# Reviewing a nanobody interface with Gar1

The target is Gar1, an H/ACA RNA-protein complex protein from Nitrososphaerota. The site poses a mixed chemical problem: its strands and loops place hydrophobic side chains among charged ones, so a binder must cover nonpolar surface while compensating any charge it takes out of water. All structures and binding changes here are computed predictions, not observations.

Target sequence: MEEVGTVLRRARSGMVIVKLKREPKEGQVLCDSKGRPVGKVVEVFGPVRSPYASLMPKTDRVEGLLGEKVFTRD

Starting nanobody: QVQLQESGGGLVQAGGSLRLSCAASGSNPILYFMDWDRQAPGKQRELVATISLKGNTIYADSVKGRFTISRDNAKNTVYLQMNSLKPEDTAVYYCNAETIDDDDRVTIYWGQGTQVTVSS

Predicted structure:
């Protein structure tokens, strides 16, 4: 598993917004530190120096994940 | 600064259609998300639809299959095609747009709203 970024917030649409350390692939499922799914990457956006990803959530506990790291799965 | 101007609201009979437009103008044109919200009298404002810069869309359940959000990035304009209108769709419809800077600062711009009234 490789660290992708940190959960920043939930958008008004319900999407999970991740501040990126490493750019994931569209459609990639990102997980928490225990390997549990957080969401599926829909879009990478934002400034070049500070990119973000929007994720379709795969968990209903997003509020407990704010500030937490997310990772690629094997 | 970004200014948002809605147009296309009005009075329509149930079962009819309307198309709303919202044009963004000003000095800061990268709008990563553009949304339509609505607020009926005595009710809370609710998200109707959102569209990302790349065209990914999300709809409220109450409008799925009837409303279509779209955007023209060259014109910084978002549209809401509203079909099969019902009296419960009566509301002020608000456009909004979101940008974010290098410091994670989110700025949301709001329009003044356009009235949509659906009669029986």
């Amino acid at each position: 598993m490789e660290e992708v970024g940190t959960v920043l917030r939930r958008a008004r649409s319900g999407m999970v917004i991740v501040k990126l350390k490493r750019e994931p692939k569209e459609g990639q499922v990102l997980c928490d530190s225990k390997g549990r799914p957080v969401g599926k990457v829909v879009e990478v956006f934002g400034p070049v120096r500070s990119p973000y990803a929007s994720l379709m959530p795969k968990t209903d506990r997003v509020e407990g994940l704010l500030g937490e790291k997310v990772f690629t799965r094997d | 600064q970004v200014q948002l101007q809605e147009s296309g609201g009005g009075l329509v009979q149930a079962g009819g259609s309307l198309r709303l437009s919202c044009a963004a103008s000003g000095s800061n044109p990268i709008l990563y998300f553009m949304d339509w919200d609505r607020q009926a009298p005595g009710k809370q404002r609710e998200l109707v639809a959102t569209i990302s810069l790349k065209g990914n869309t999300i709809y409220a359940d109450s409008v799925k299959g009837r409303f279509t959000i779209s955007r023209d990035n060259a014109k910084n304009t978002v549209y809401l095609q509203m079909n099969s209108l019902k009296p419960e769709d009566t509301a002020v419809y608000y456009c909004n747009a979101e940008t974010i800077d290098d410091d994670d600062r989110v700025t949301i711009y709001w329009g003044q709203g356009t009235q949509v009234t659906v009669s029986s």

Numbering is sequential along each chain, not an antibody scheme. Each step makes replacements in the template, the best nanobody so far, and is compared with it.

## 1. Position 50

Changing Thr50 to Ile is predicted to diminish binding. The threonine, in CDR2, rests against Gar1's Ser13, whereas the variant has no reliable pose. A larger, wholly nonpolar side chain may fit poorly beside this serine.

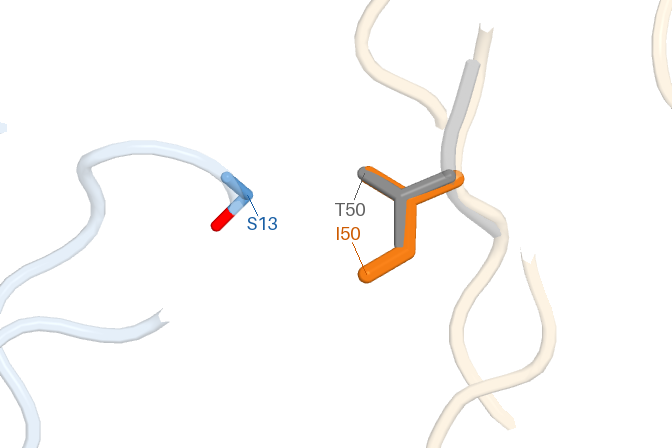
Thr50 to Ile near Gar1's Ser13, with the old side chain gray, the new one orange and target residues blue. Dashes in these pictures mark polar contacts in a single prediction; some don't hold up in repeat predictions, and the text doesn't count them.

## 2. Positions 53 and 98

Leu53 to Phe with Glu98 to Gln leaves predicted binding about level, so the template stays. Either residue at 53 only grazes Gar1's Glu43. In CDR3, Gln98 trades a salt bridge with target Arg9 for packing on Arg12, suggesting that this bridge is dispensable here.

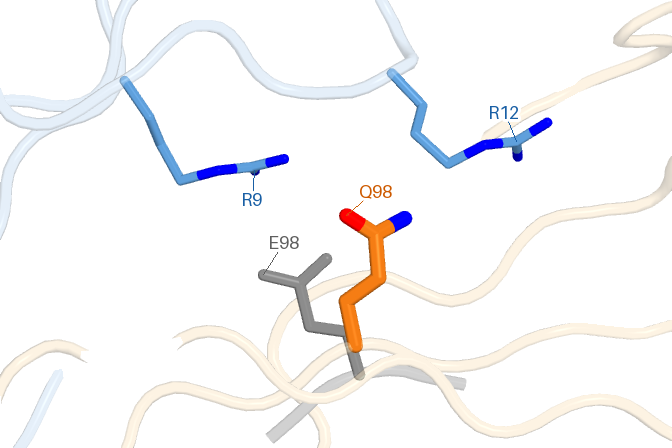
Glu98 to Gln, with Gar1's Arg9 and Arg12.

## 3. Positions 54 and 58

With Lys54 to Arg and Ile58 to Lys, the nanobody is predicted to bind worse. In the template, Lys54 hydrogen-bonds to target Glu43 and the Val44 backbone, while Ile58 lies against target Met15. No dependable pose emerges, leaving the cause unresolved.

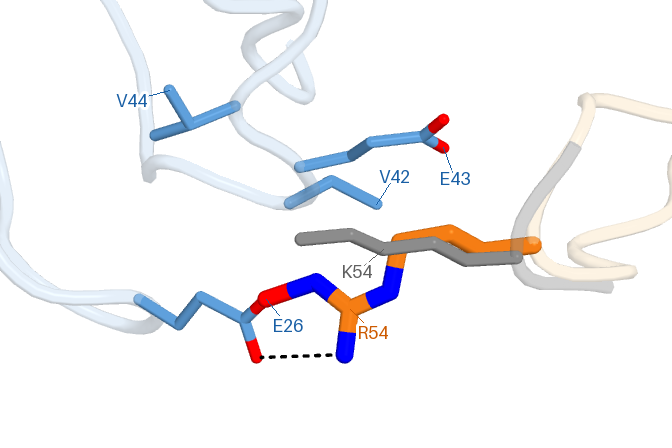
Lys54 to Arg, with Gar1's Glu26, Val42, Glu43 and Val44.

## 4. Position 35

Asp35 to Asn is predicted to boost binding greatly and becomes the template. This CDR1 residue gives up its salt bridge to Gar1's Arg12 and now scarcely meets it. Binder Phe33 gains packing on target Ala11 and Ile17, and binder Glu98 exchanges its Arg9 bridge for a hydrogen bond to the Arg12 backbone. Since framework Asp37 already pairs with Arg12, a second acid may cost more to bury than it returns.

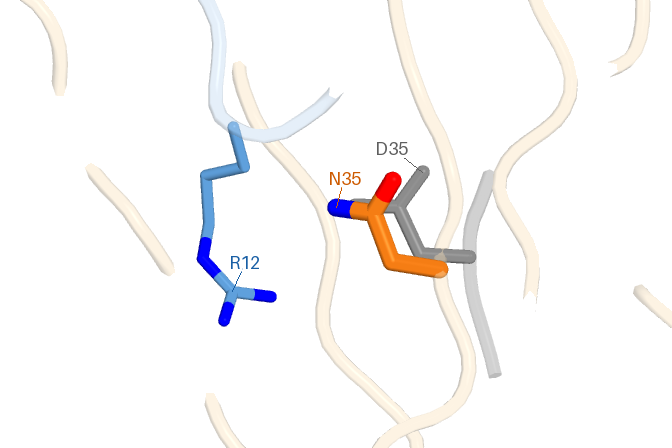
Asp35 to Asn, with Gar1's Arg12.

## 5. Positions 58 and 100

Ile58 to Leu plus Ile100 to Arg is far inferior by the score. Leu58 keeps the contact with target Met15 and also reaches Met56. In CDR3, Arg100 retains packing on target Tyr52 but loses Phe45 and approaches Arg9. Repulsion between the arginines is a plausible cause, though not isolated.

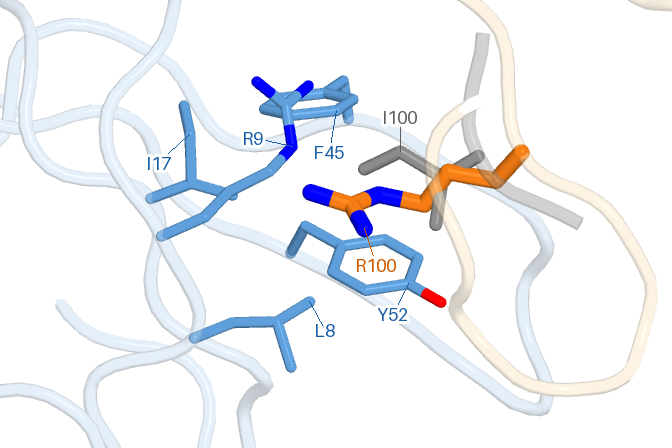
Ile100 to Arg, with Gar1's Arg9, Phe45 and Tyr52.

## 6. Positions 50 and 54

Combining Thr50 to Arg with Lys54 to Arg is predicted to diminish binding sharply. Arg50 adds hydrogen bonds to target Ser13 and Ser54. Arg54 preserves the lysine's salt bridge to target Glu26 but loses the backbone hydrogen bond with Glu43. Binder Phe33 leaves target Ala11 and binder Leu47 leaves Arg12, so the extra bulk may disturb neighboring packing.

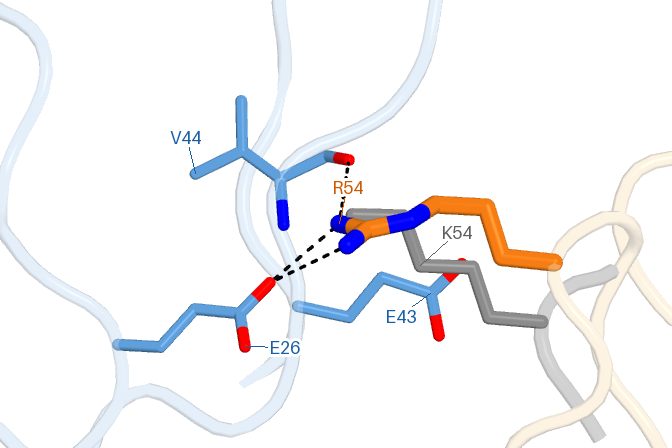
Lys54 to Arg, with Gar1's Glu26, Glu43 and Val44.

## 7. Position 54

Lys54 to His makes no appreciable difference to predicted binding and is not kept. Histidine gives up the links to Gar1's Glu26 and Val44, but hydrogen-bonds to Glu43 and touches Phe45. A full positive charge appears optional here.

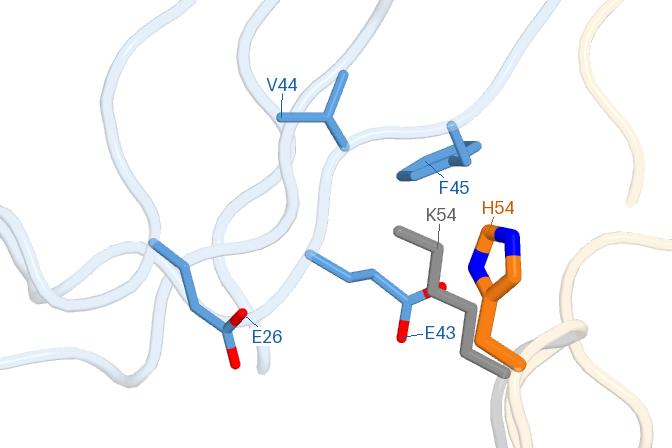
Lys54 to His, with Gar1's Glu26, Glu43, Val44 and Phe45.

## 8. Positions 96 and 100

The variant with Asn96 to Asp and Ile100 to Arg is predicted to bind more weakly. In CDR3, Asp96 turns a hydrogen bond with target Arg12 into a salt bridge, while Arg100 again leaves target Phe45 and sits near Arg9. Either like-charge repulsion or another acid beside Arg12 could be responsible.

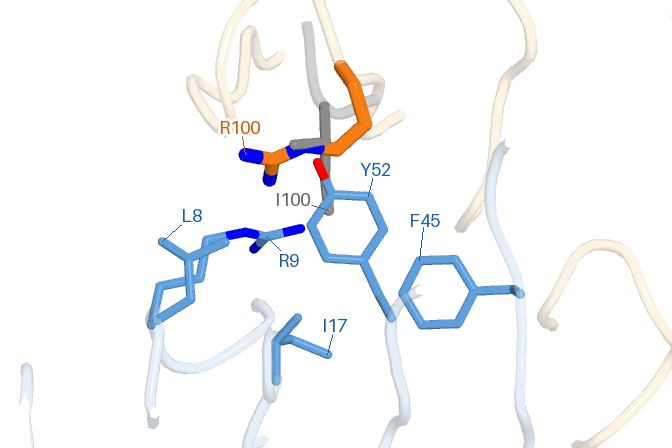
Ile100 to Arg, with Gar1's Arg9, Phe45 and Tyr52.

## 9. Positions 58 and 104

Ile58 to Lys together with Asp104 to Glu is predicted to bind better, and both enter the template. Lys58 exchanges packing on target Met15 for a hydrogen bond to the Ser13 backbone. The longer CDR3 acid keeps its salt bridge to target Lys19 while releasing Leu8 and Tyr52. CDR1 also rearranges: Ile30 gains target Phe45 and Tyr52, and Tyr32 hydrogen-bonds to Arg9, although Phe33 loses some packing. Neither replacement can be credited alone.

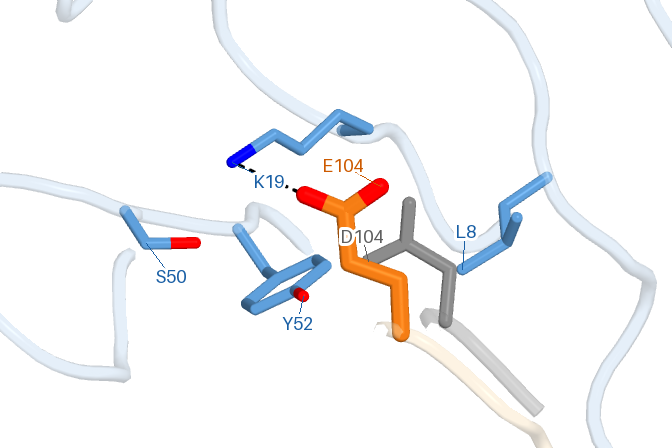
Asp104 to Glu, with Gar1's Leu8, Lys19 and Tyr52.

## 10. Positions 32 and 53

Tyr32 to Leu and Leu53 to Met yield a nanobody predicted to bind much worse. Leu32 retains target Phe45 but loses the tyrosine's contacts with Arg9 and Ile17. Met53 lacks the packing on Phe45 that Leu53 now provides. Both probably thin the cover over this hydrophobic patch.

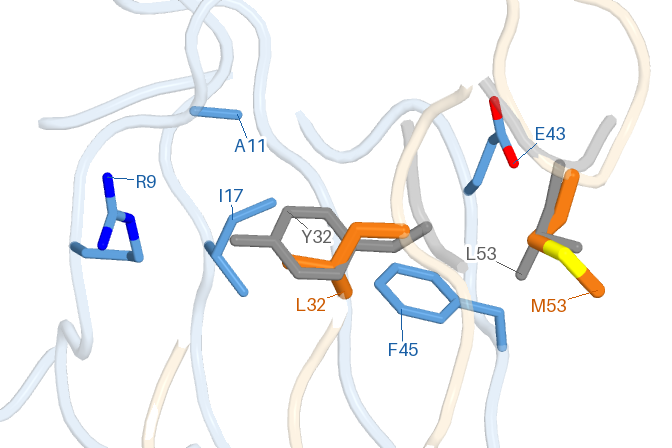
Tyr32 to Leu and Leu53 to Met, with Gar1's Arg9, Ile17, Glu43 and Phe45.

## 11. Positions 53 and 104

Pairing Leu53 to Phe with Glu104 to Ile is predicted to diminish binding greatly. Phe53 loses target Phe45, Ile104 cannot form the salt bridge to target Lys19, and binder Ile30 leaves Phe45 and Tyr52. Phe53 was tolerated in step 2, which casts suspicion on the missing acid, though that template was different.

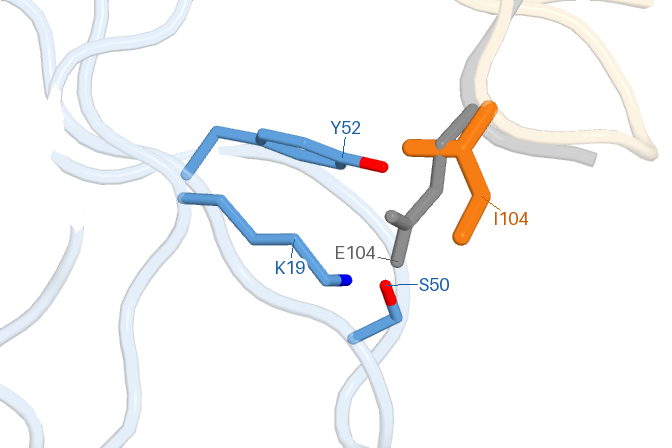
Glu104 to Ile, with Gar1's Lys19, Ser50 and Tyr52.

## 12. Positions 32 and 108

Tyr32 to Lys with Ile108 to Thr is predicted to bind far more weakly. Lys32 abandons target Arg9 and Ile17 for a salt bridge to Glu43, which loses its hydrogen bond with binder Asn56. In CDR3, Thr108 lacks the isoleucine's packing on target Arg12. The new bridge apparently cannot offset these losses.

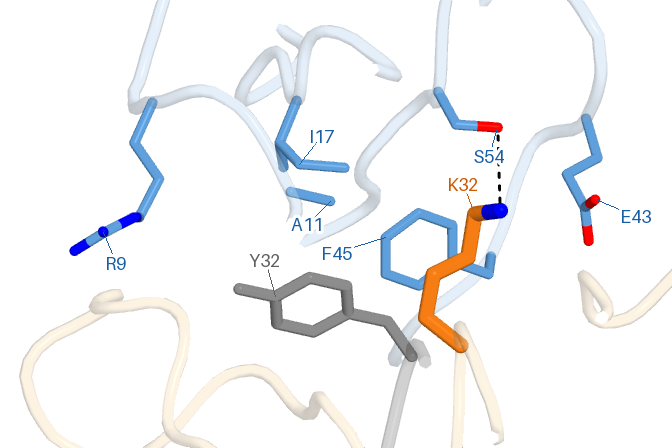
Tyr32 to Lys, with Gar1's Arg9, Ile17, Glu43 and Phe45.

## 13. Positions 50 and 96

By the score, Thr50 to Arg plus Asn96 to Phe is greatly inferior. Large side chains replace the threonine beside target Ser13 and the asparagine that hydrogen-bonds to Arg12. Crowding is conceivable, but the pose is too uncertain to show it.

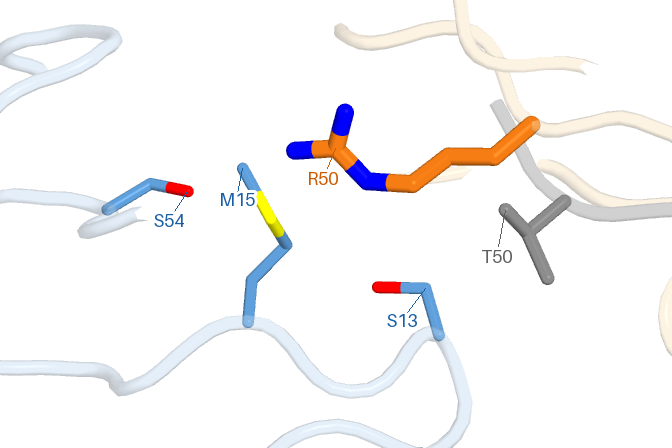
Thr50 to Arg, with Gar1's Ser13, Met15 and Ser54.

## 14. Positions 30 and 104

Ile30 to Phe with Glu104 to Tyr is predicted to bind much worse. Phe30 meets target Pro47 instead of Phe45 and Tyr52, while Tyr104 trades the Lys19 salt bridge for packing on target Leu8. Binder Tyr32 also loses Arg9 and Ile17, suggesting that the rings shift the interface.

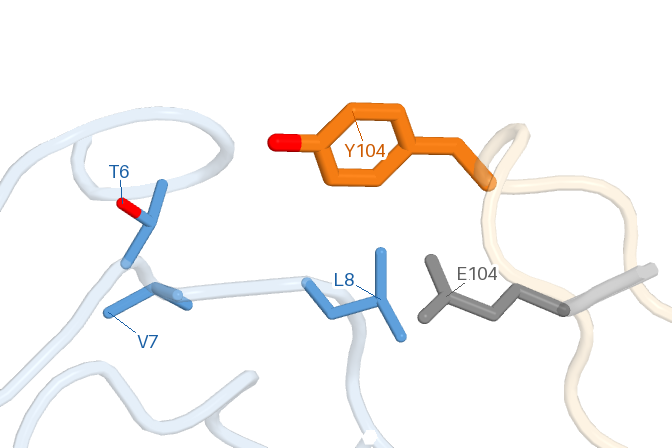
Glu104 to Tyr near Gar1's Thr6, Val7 and Leu8, with the old binder laid onto the new pose.

## 15. Positions 35 and 100

Asn35 to Glu and Ile100 to Val together are predicted to diminish binding severely. An acid returns near target Arg12, and the side chain facing target Tyr52 shrinks. A penalty for the acid would agree with step 4, but there is no trustworthy pose to explain the result.

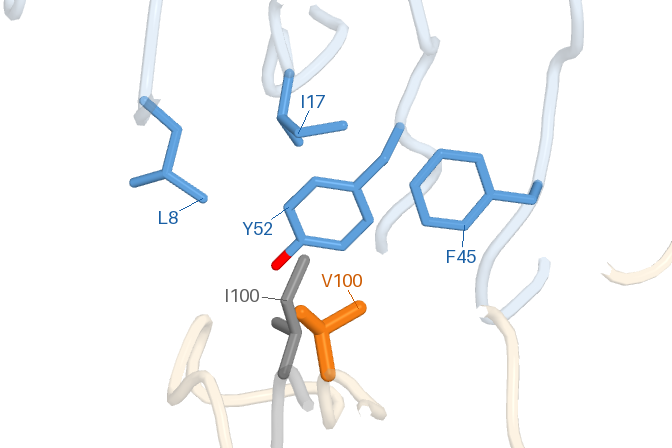
Ile100 to Val, with Gar1's Leu8, Ile17, Phe45 and Tyr52.

## 16. Positions 54 and 100

With Lys54 to Asn and Ile100 to Trp, the design is predicted to bind more weakly. Asn54 hydrogen-bonds to target Glu43 and Val44 but loses Glu26. Trp100 spreads beyond target Tyr52 to Leu8, Arg9, Ile17 and Phe45. Meanwhile binder Ile30 loses Phe45 and Tyr52, and binder Tyr32 its Arg9 hydrogen bond, so the indole may compete with CDR1 for space.

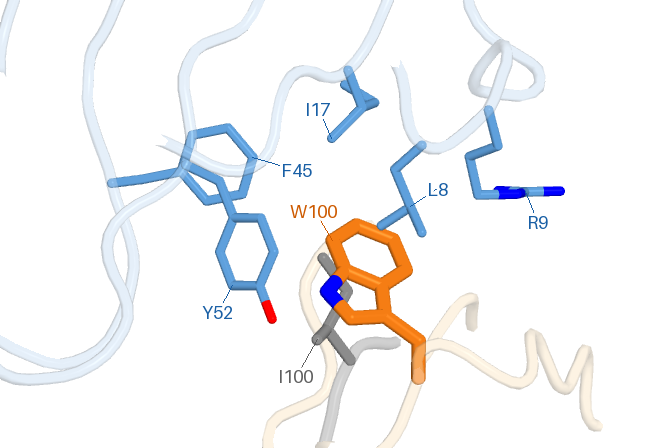
Ile100 to Trp, with Gar1's Leu8, Arg9, Ile17, Phe45 and Tyr52.

## 17. Positions 32 and 108

Tyr32 to Phe with Ile108 to Asp is predicted to bind more tightly, and both are kept. Phe32 drops the hydrogen bond to target Arg9 but packs against it, retaining Ile17 and Phe45. Asp108 exchanges packing on target Arg12 for a salt bridge to Arg9. The acid may take over the hydroxyl's polar role, though their contributions are not separated.

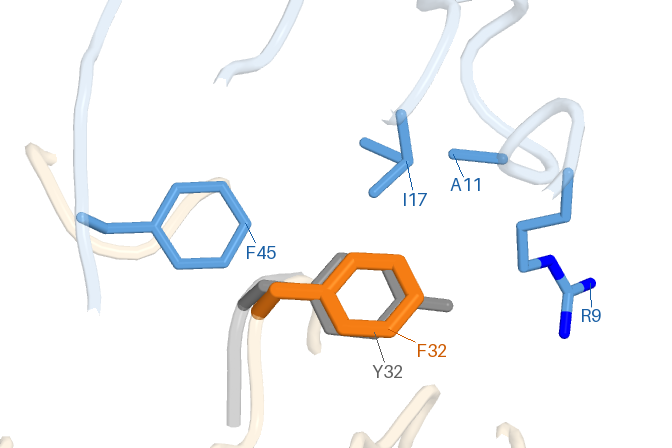
Tyr32 to Phe, with Gar1's Arg9, Ala11, Ile17 and Phe45.

## The resulting design

The best design carries Tyr32 to Phe, Asp35 to Asn, Ile58 to Lys, Asp104 to Glu and Ile108 to Asp. It is predicted to bind far better than the starting nanobody, with a confidently modelled interface.

Final nanobody: QVQLQESGGGLVQAGGSLRLSCAASGSNPILFFMNWDRQAPGKQRELVATISLKGNTKYADSVKGRFTISRDNAKNTVYLQMNSLKPEDTAVYYCNAETIDDDERVTDYWGQGTQVTVSS

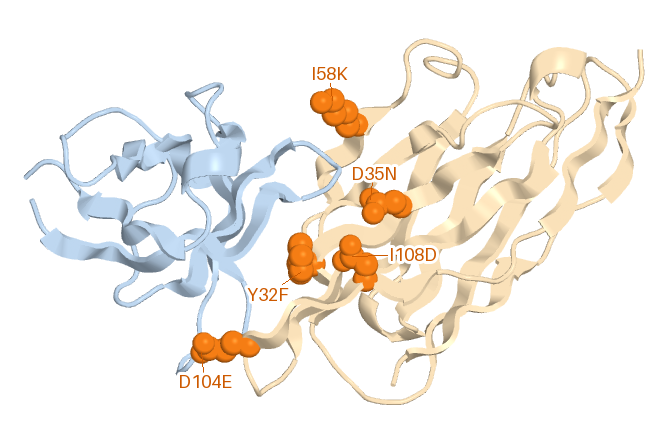
The whole final complex, with Gar1 pale blue, the nanobody pale orange and side chains that differ from the start as orange spheres.

## What the predictions favor

The predictions favor covering Gar1's Ile17, Phe45 and Tyr52 with an aromatic ring at binder position 32 and medium-sized aliphatic residues at 30, 53 and 100. Binder Phe33 covers the nearby Ala11, Ser13 and Met15.

Acids appear useful in particular places: binder Asp37 against target Arg12, Glu98 and Asp108 against Arg9, and Glu104 against Lys19. Neutral asparagines suit binder positions 35 and 96 near Arg12. In CDR2, Ser52, Lys54 and Asn56 hydrogen-bond to target Glu43, while a small Thr50 and the long Lys58 meet target Ser13.

The best-isolated cautions are against aspartate at binder position 35 and isoleucine at 50. Paired replacements also argue, less firmly, against arginine at 50, 54 or 100, bulky rings at 30 or 100, and losing the ring at 32 or the acid at 104. An added salt bridge or broader contact is not enough in these models, especially when neighboring residues lose their packing.